User: My target is an LprI family lysozyme inhibitor protein from Rosenbergiella collisarenosi.

Target sequence: MSHTDGYLGYLSCTEKVYQHSEHLLSVSLIDYRNKIEALGDRETVKFFNQNQQDWLNYRDSTCRYLSSSAIKGSDAYTHLYQLCILTENYNRIDFLNRPIPIS

Starting 74-residue minibinder: MDNFFMVIVPALILLLMFGGDKAVKFVKRLPKNLSEEEKRKIRYLIDFLKIYQESGGDSPELKEVIKELEKRVQ

Predicted complex (target, then binder):
């Protein structure tokens, strides 16, 4: 198998993992939000919803910045952006899988 | 900030593309008594590599890397 085929496979893999990470994030959010809502504390739900929105803004802003070293519209730009997004998604998924900080 | 995917994944892919035996050697140096957090990250890496394998990146070295990583998450 040529190294060029490996590179094209890597770009395709990154896009698939990016899409997968978006799905996993969505599932993790639903599960986490259900657990928070089950506590019955409206203020805790409000704080989480704000935290999630702030994180989304951070992710999108950070990844636009980190991919800006590449020419917009290029394969390199798409790759850097997708790699950044999937990285932040998995970090957030890890956060959402932690025990809820309650007692 | 956790840079695992921004650093480790591209580096490992580059090793697999240009020196796959070095990728295997690197993974074999990983300890087998990883924390649960470290194991979870290795499981994410295995998932990425299996998709890479299916996307045209498969090689004998990639198979060995996946096998070695799977030993660490049992």
């Amino acid at each position: 198998m040529s190294h060029t085929d490996g590179y094209l496979g890597y770009l395709s893999c990154t896009e698939k993992v990016y899409q997968h990470s978006e799905h996993l994030l969505s599932v993790s959010l639903i599960d986490y939000r259900n657990k928070i809502e089950a506590l019955g504390d409206r203020e805790t739900v409000k704080f989480f919803n704000q935290n999630q929105q702030d994180w989304l803004n951070y992710r999108d802003s950070t990844c636009r910045y980190l991919s800006s070293s590449a020419i917009k519209g290029s394969d390199a730009y798409t790759h850097l952006y997708q790699l950044c997004i999937l990285t932040e998604n998995y970090n957030r998924i890890d956060f959402l899988n932690r025990p809820i900080p309650i007692s | 900030m956790d840079n695992f995917f921004m650093v480790i994944v591209p580096a490992l892919i580059l090793l697999l593309m240009f020196g796959g035996d070095k990728a295997v050697k690197f993974v074999k140096r990983l300890p087998k008594n990883l924390s649960e957090e470290e194991k979870r990250k290795i499981r994410y890496l295995i998932d990425f590599l299996k998709i890479y394998q299916e996307s045209g990146g498969d090689s004998p070295e990639l198979k060995e890397v996946i096998k070695e990583l799977e030993k660490r998450v049992q």

What is the site like?

Reply: It is almost entirely helical, mixing aromatic and aliphatic side chains with glycines and charged residues. The starting binder, our first working design, cannot be placed on it with confidence. All structures and binding changes here are computed predictions, not laboratory measurements.

User: Is Tyr44→Phe with Gly57→Arg bad news for the binder?

Reply: Yes, predicted binding is worse. The mutant loses a hydroxyl in helix 3 and replaces a flexible loop glycine with a charged residue. Neither design has a reliable pose, so contacts cannot assign the blame.

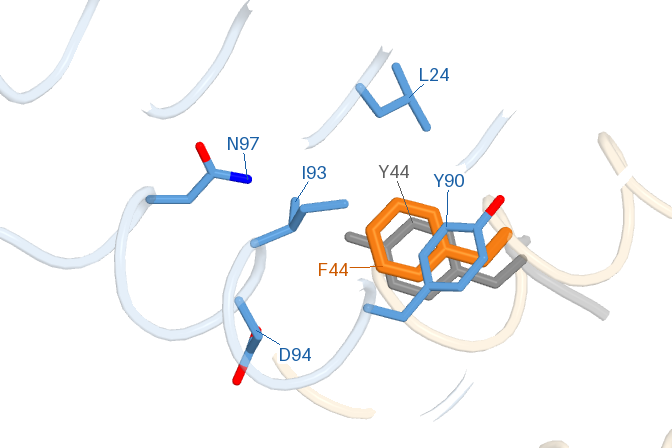
Tyr44→Phe, with the old side chain in gray, the new one in orange, and target residues including Tyr90, Ile93 and Asp94 in blue. Each close-up shows one of several predicted models, with close polar atoms joined by dashes; a bond that most other predictions lack is treated as absent in the text.

User: Evaluate the effect of Met17→Phe with Ser55→Lys on affinity.

Reply: Predicted affinity decreases. Helix 1 gains an aromatic ring and helix 3 a positive charge, but placement stays uncertain and their effects cannot be separated.

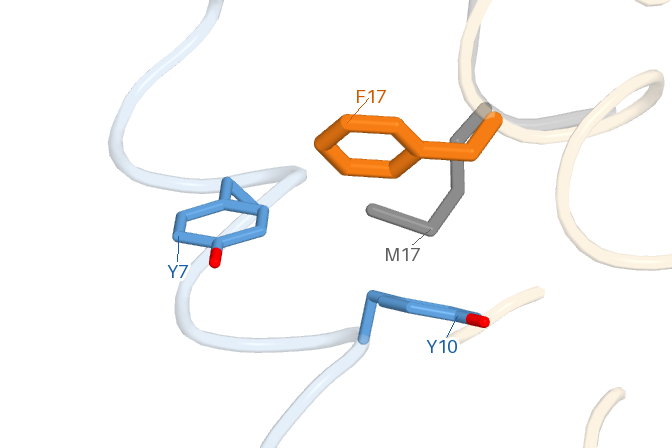
Met17→Phe near target Tyr7 and Tyr10, with the old binder laid onto the new pose.

User: What is your best estimate for Met17→Lys: does it strengthen, weaken or preserve binding?

Reply: It weakens binding, by this estimate. A hydrophobic side chain in helix 1 becomes charged, with no dependable contacts to explain the loss.

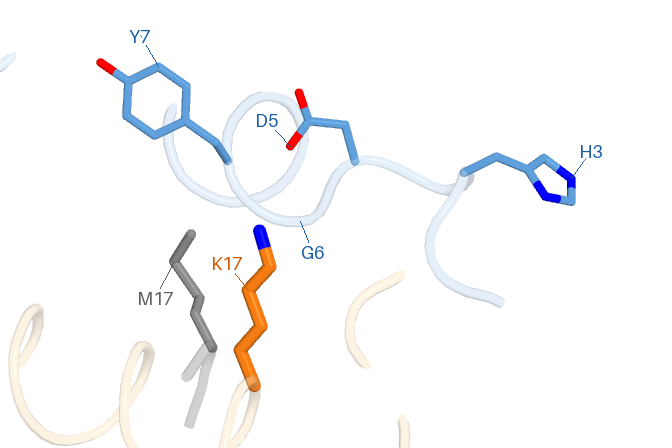
Met17→Lys with target His3, Asp5, Gly6 and Tyr7.

User: Summarise the binding consequence of Gly57→Lys.

Reply: Reduced binding is predicted, again without a settled pose. Both mutants with a positive charge at this loop position fare worse, though losing glycine's flexibility could matter as much as the charge.

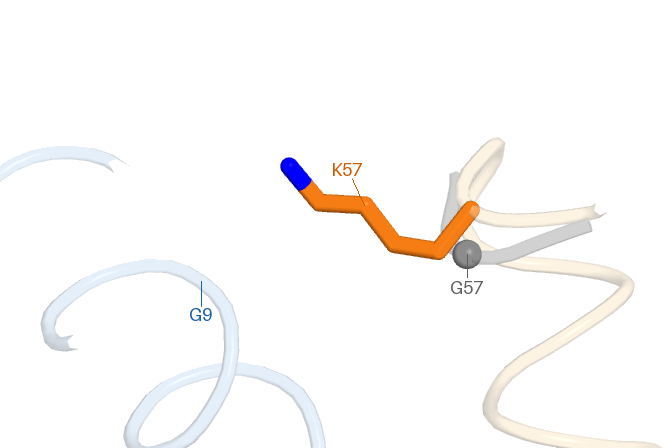
Gly57→Lys near target Gly9, with the old binder laid onto the new pose.

User: True or false: Ile13→Leu makes a weaker binder.

Reply: True, as modelled. The substitution only moves a side-chain branch in helix 1, and with the pose unresolved, the cause is unclear.

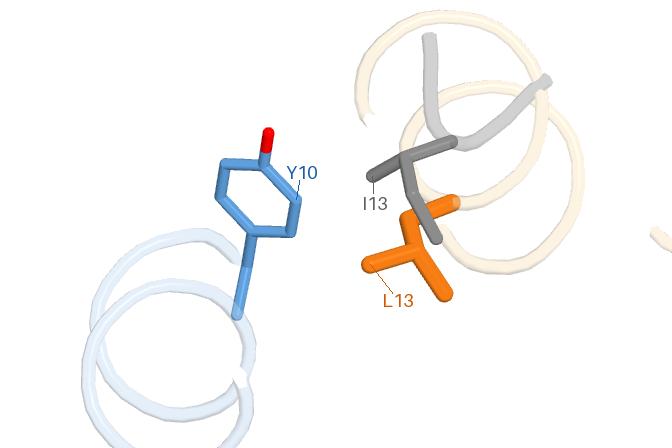
Ile13→Leu with target Tyr10.

User: Is Met6→Leu bad news for binding?

Reply: No, the prediction is neither good nor bad. This loop position stays hydrophobic and the binder still finds no clear seat. The starting sequence remains the working design.

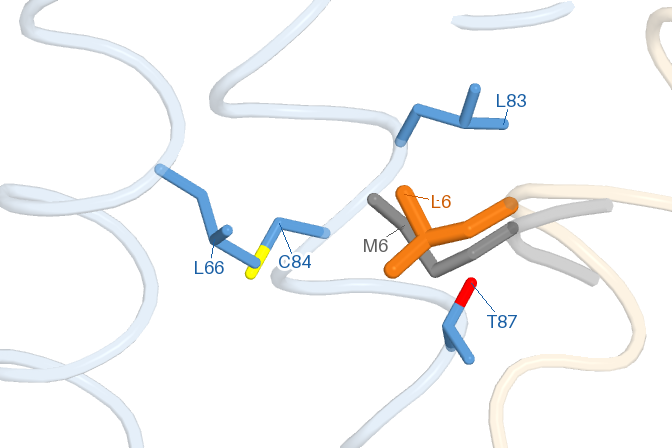
Met6→Leu with target Leu66, Leu83, Cys84 and Thr87.

User: Evaluate the effect of Tyr44→Arg on affinity.

Reply: Predicted affinity increases greatly, and this becomes the working design. The previously unplaced binder now has a defined pose, with Arg44 in helix 3 lying against target Tyr90 and forming a salt bridge with target Asp94. That charge pairing, which neither tyrosine nor phenylalanine offers, plausibly anchors the helix.

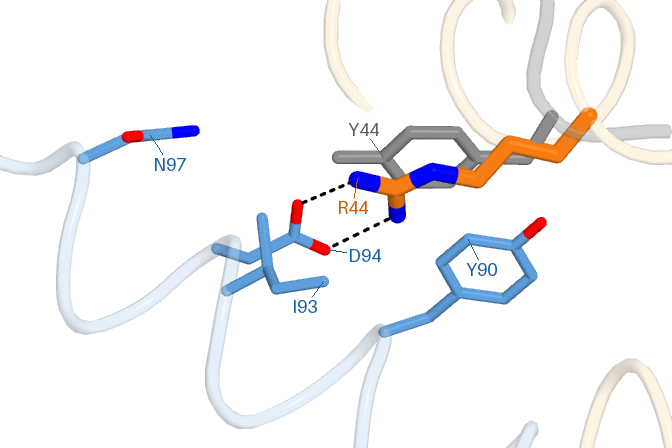
Tyr44→Arg with target Tyr90, Ile93, Asp94 and Asn97.

User: Would you estimate that Asp47→Glu strengthens, weakens or preserves binding?

Reply: It weakens it sharply, by this estimate. Asp47 in helix 3 has no consistent target contact, whereas the longer glutamate touches and hydrogen-bonds to target His20. The pose also changes, so the new bond may come at the expense of a better arrangement.

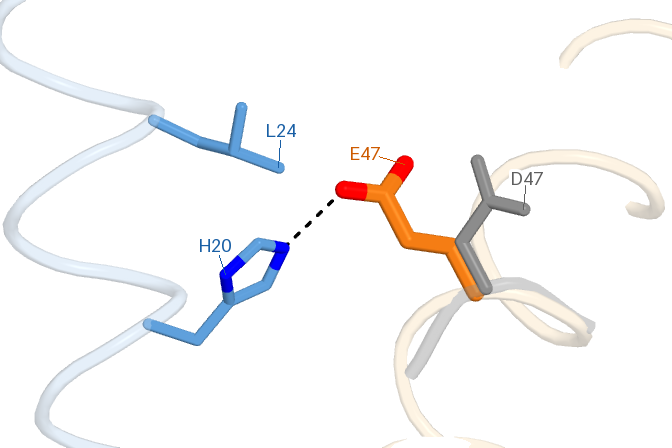
Asp47→Glu near target His20 and Leu24, with the old binder laid onto the new pose.

User: Summarise what Phe48→Tyr does to binding.

Reply: Predicted binding is essentially unaltered, so Phe48 stays. Either ring, projecting from helix 3, rests against target Tyr10, Cys13, Thr14 and Val17. Tyrosine adds a hydrogen bond to Thr14, which perhaps only repays the cost of taking its hydroxyl out of water.

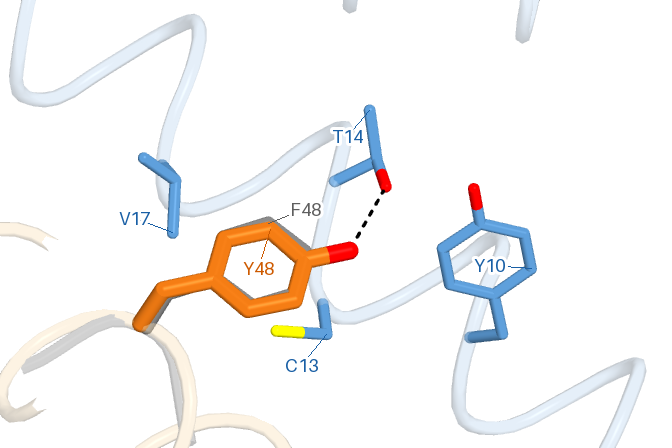
Phe48→Tyr with target Tyr10, Cys13, Thr14 and Val17.

User: True or false: Met17→Ile weakens the binder.

Reply: False, it is predicted to bind more strongly, and Ile17 joins Arg44 in the working design. This helix 1 residue keeps its backbone hydrogen bond to target His3 and its contact with Gly6, while trading packing against Tyr7 for His3. Binder Tyr52 also gains contact with target Gly6. A compact, branched side chain may let the helices sit closer here.

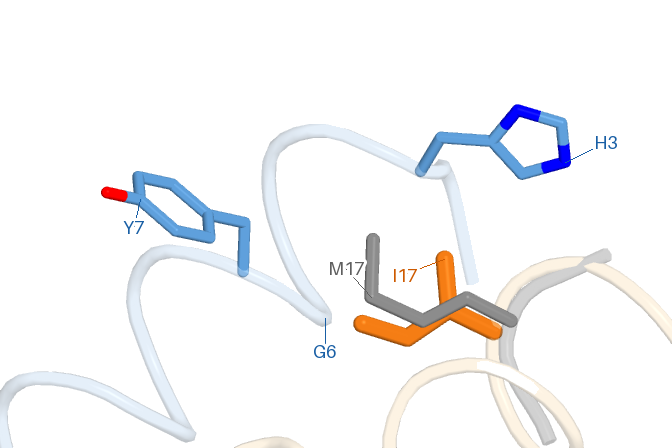
Met17→Ile with target His3, Gly6 and Tyr7.

User: Is Phe5→Asp bad news for binding?

Reply: Yes, very bad news in the prediction. Phe5, in a binder loop, covers target Leu86, Thr87 and Tyr90, and with aspartate the binder loses its reliable pose altogether. A short, charged side chain probably cannot replace a ring on this largely hydrophobic patch.

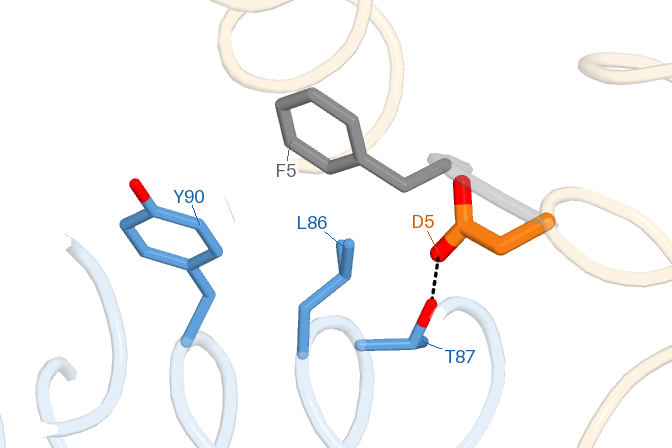
Phe5→Asp with target Leu86, Thr87 and Tyr90.

User: Evaluate Phe48→Tyr now that Ile17 is present.

Reply: There is no discernible effect on computed affinity, and Phe48 is retained. Tyrosine again preserves the ring's contacts and hydrogen-bonds to target Thr14, while binder Val9 loses touch with target Tyr10.

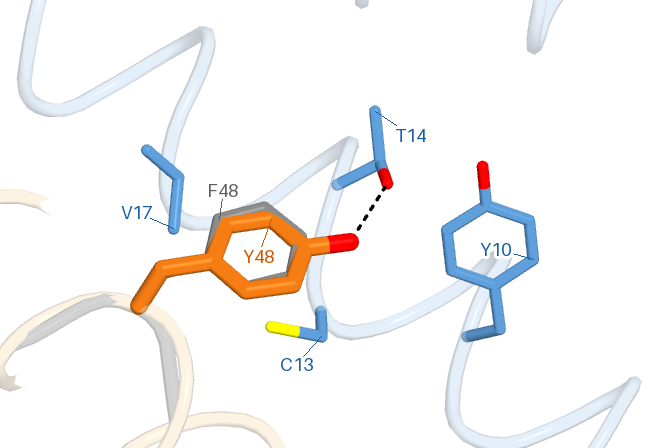
Phe48→Tyr beside target Tyr10, Cys13, Thr14 and Val17.

User: By your best estimate, does Phe18→Trp strengthen, weaken or preserve binding?

Reply: It preserves predicted binding, and the working design is unchanged. Both rings lean on target His3 from helix 1. Tryptophan adds a hydrogen bond to that histidine without evident benefit.

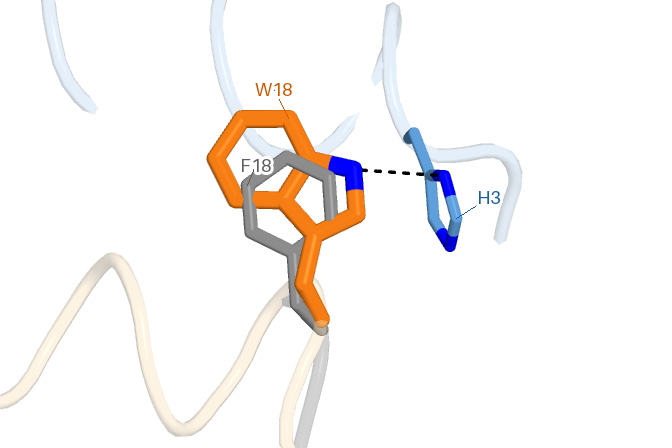
Phe18→Trp with target His3.

User: Summarise the consequence of Phe18→Tyr with Ile51→Pro.

Reply: Greatly reduced binding is predicted. In the working design, Phe18 meets target His3 and Ile51 meets target Cys13, Lys16 and Val17, but the mutant cannot be placed reliably. Proline lacks the backbone hydrogen that helices use and may distort helix 3, although neither substitution is tested alone.

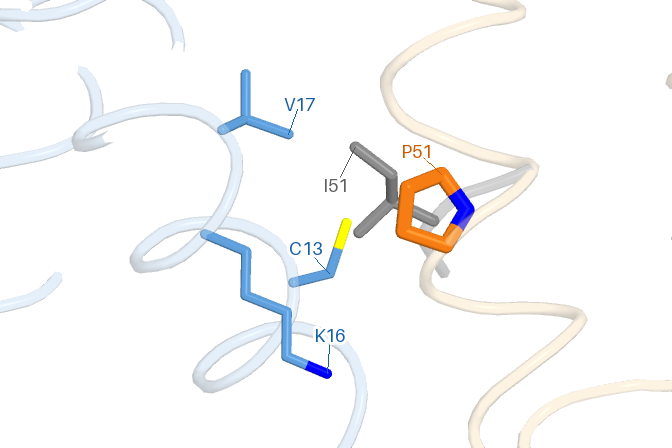
Ile51→Pro near target Cys13, Lys16 and Val17, with the mutant laid onto the earlier design's pose.

User: True or false: Pro10→Met makes a weaker binder.

Reply: True, it is predicted to be much weaker. Both residues contact target Leu83 from helix 1, but binder Tyr52 loses its contact with target Gly6. That hardly explains so large a drop; proline's constrained backbone may help shape this part of the binder.

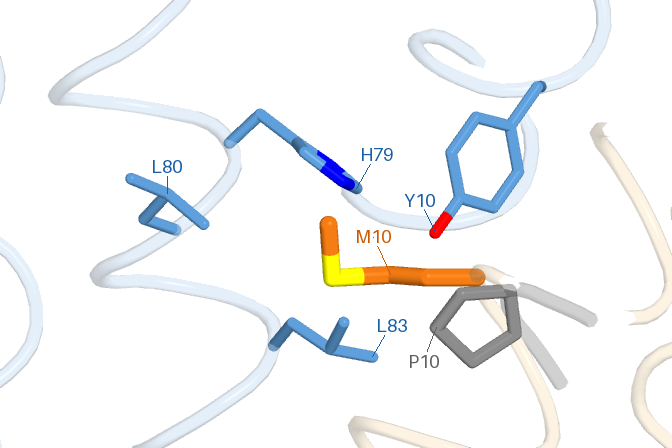
Pro10→Met with target Tyr10, His79, Leu80 and Leu83.

User: Is Val9→Leu bad news for binding?

Reply: Yes, modelled binding is worse. Either side chain reaches target Tyr10 from helix 1, but binder Ile51 loses contact with target Val17. The larger leucine may nudge helix 3 out of position.

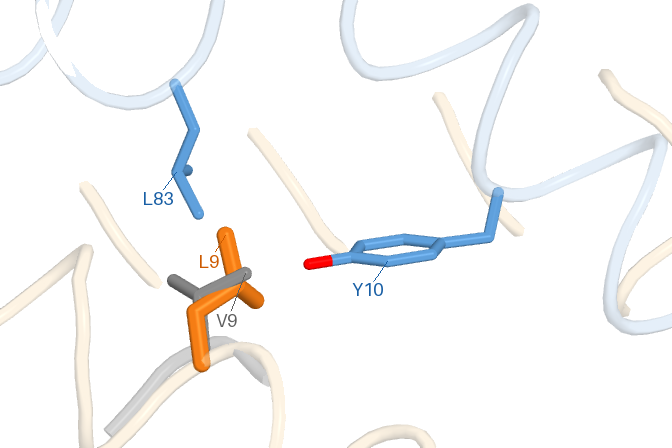
Val9→Leu with target Tyr10 and Leu83.

User: Evaluate the effect of Arg40→Leu with Ser55→Thr on affinity.

Reply: Predicted affinity increases, and both helix 3 substitutions enter the working design. Arg40 forms a salt bridge with target Asp94, which Leu40 only grazes. Ser55 touches target Gly9 and hydrogen-bonds to Lys16, whereas Thr55 hydrogen-bonds to the Gly9 backbone and fits against Gly9, Ser12, Cys13 and Lys16.

Elsewhere, binder Ile17 gains contact with target Tyr7, binder Asp2 loses a backbone hydrogen bond to target Asn91, and binder Val9 leaves target Tyr10. Threonine's extra methyl may improve the fit, but neither substitution can be credited alone.

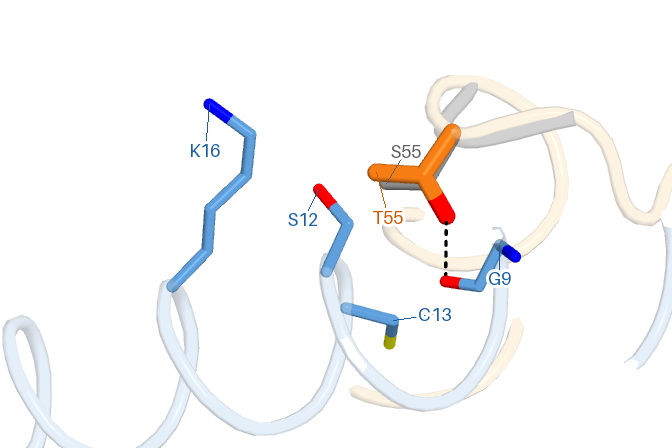
Ser55→Thr with target Gly9, Ser12, Cys13 and Lys16.

User: Which design is best overall?

Reply: The one carrying Met17→Ile, Arg40→Leu, Tyr44→Arg and Ser55→Thr. It is predicted to bind far better than the start, with a confidently modelled interface.

Its sequence: MDNFFMVIVPALILLLIFGGDKAVKFVKRLPKNLSEEEKLKIRRLIDFLKIYQETGGDSPELKEVIKELEKRVQ

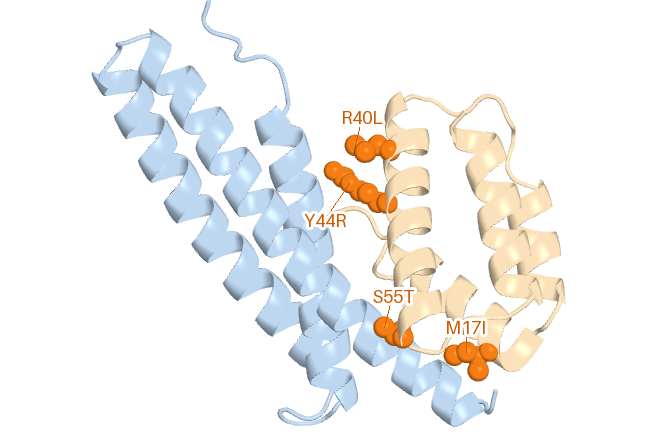
The final complex, with the target in pale blue, the binder in pale orange and side chains that differ from the start as orange spheres.

User: What does this target want from a binder?

Reply: The predictions favor arginine at binder position 44, against target Tyr90 and Asp94. Further along helix 3, they favor an aromatic ring at 48, hydrophobic Ile51, Tyr52 and small, polar Thr55, together covering the target helix from Gly6 to Val17. Thr55 is supported only alongside Leu40, and Tyr52 only by its contacts.

In helix 1, they favor proline at 10, isoleucine at 13 against target Tyr10, isoleucine at 17 beside target Gly6, and a ring at 18 against target His3. In the preceding loop, hydrophobic Phe5 and Met6 cover the target patch from Leu83 to Tyr90.

They disfavor aspartate at binder position 5, leucine at 9, methionine at 10, glutamate at 47 and probably proline at 51. Leucine at 13 and lysine at 17 or 57 also fare worse, though only tested without a reliable pose. Extra hydrogen bonds from positions 18 and 48 bring no predicted gain over the packing already there.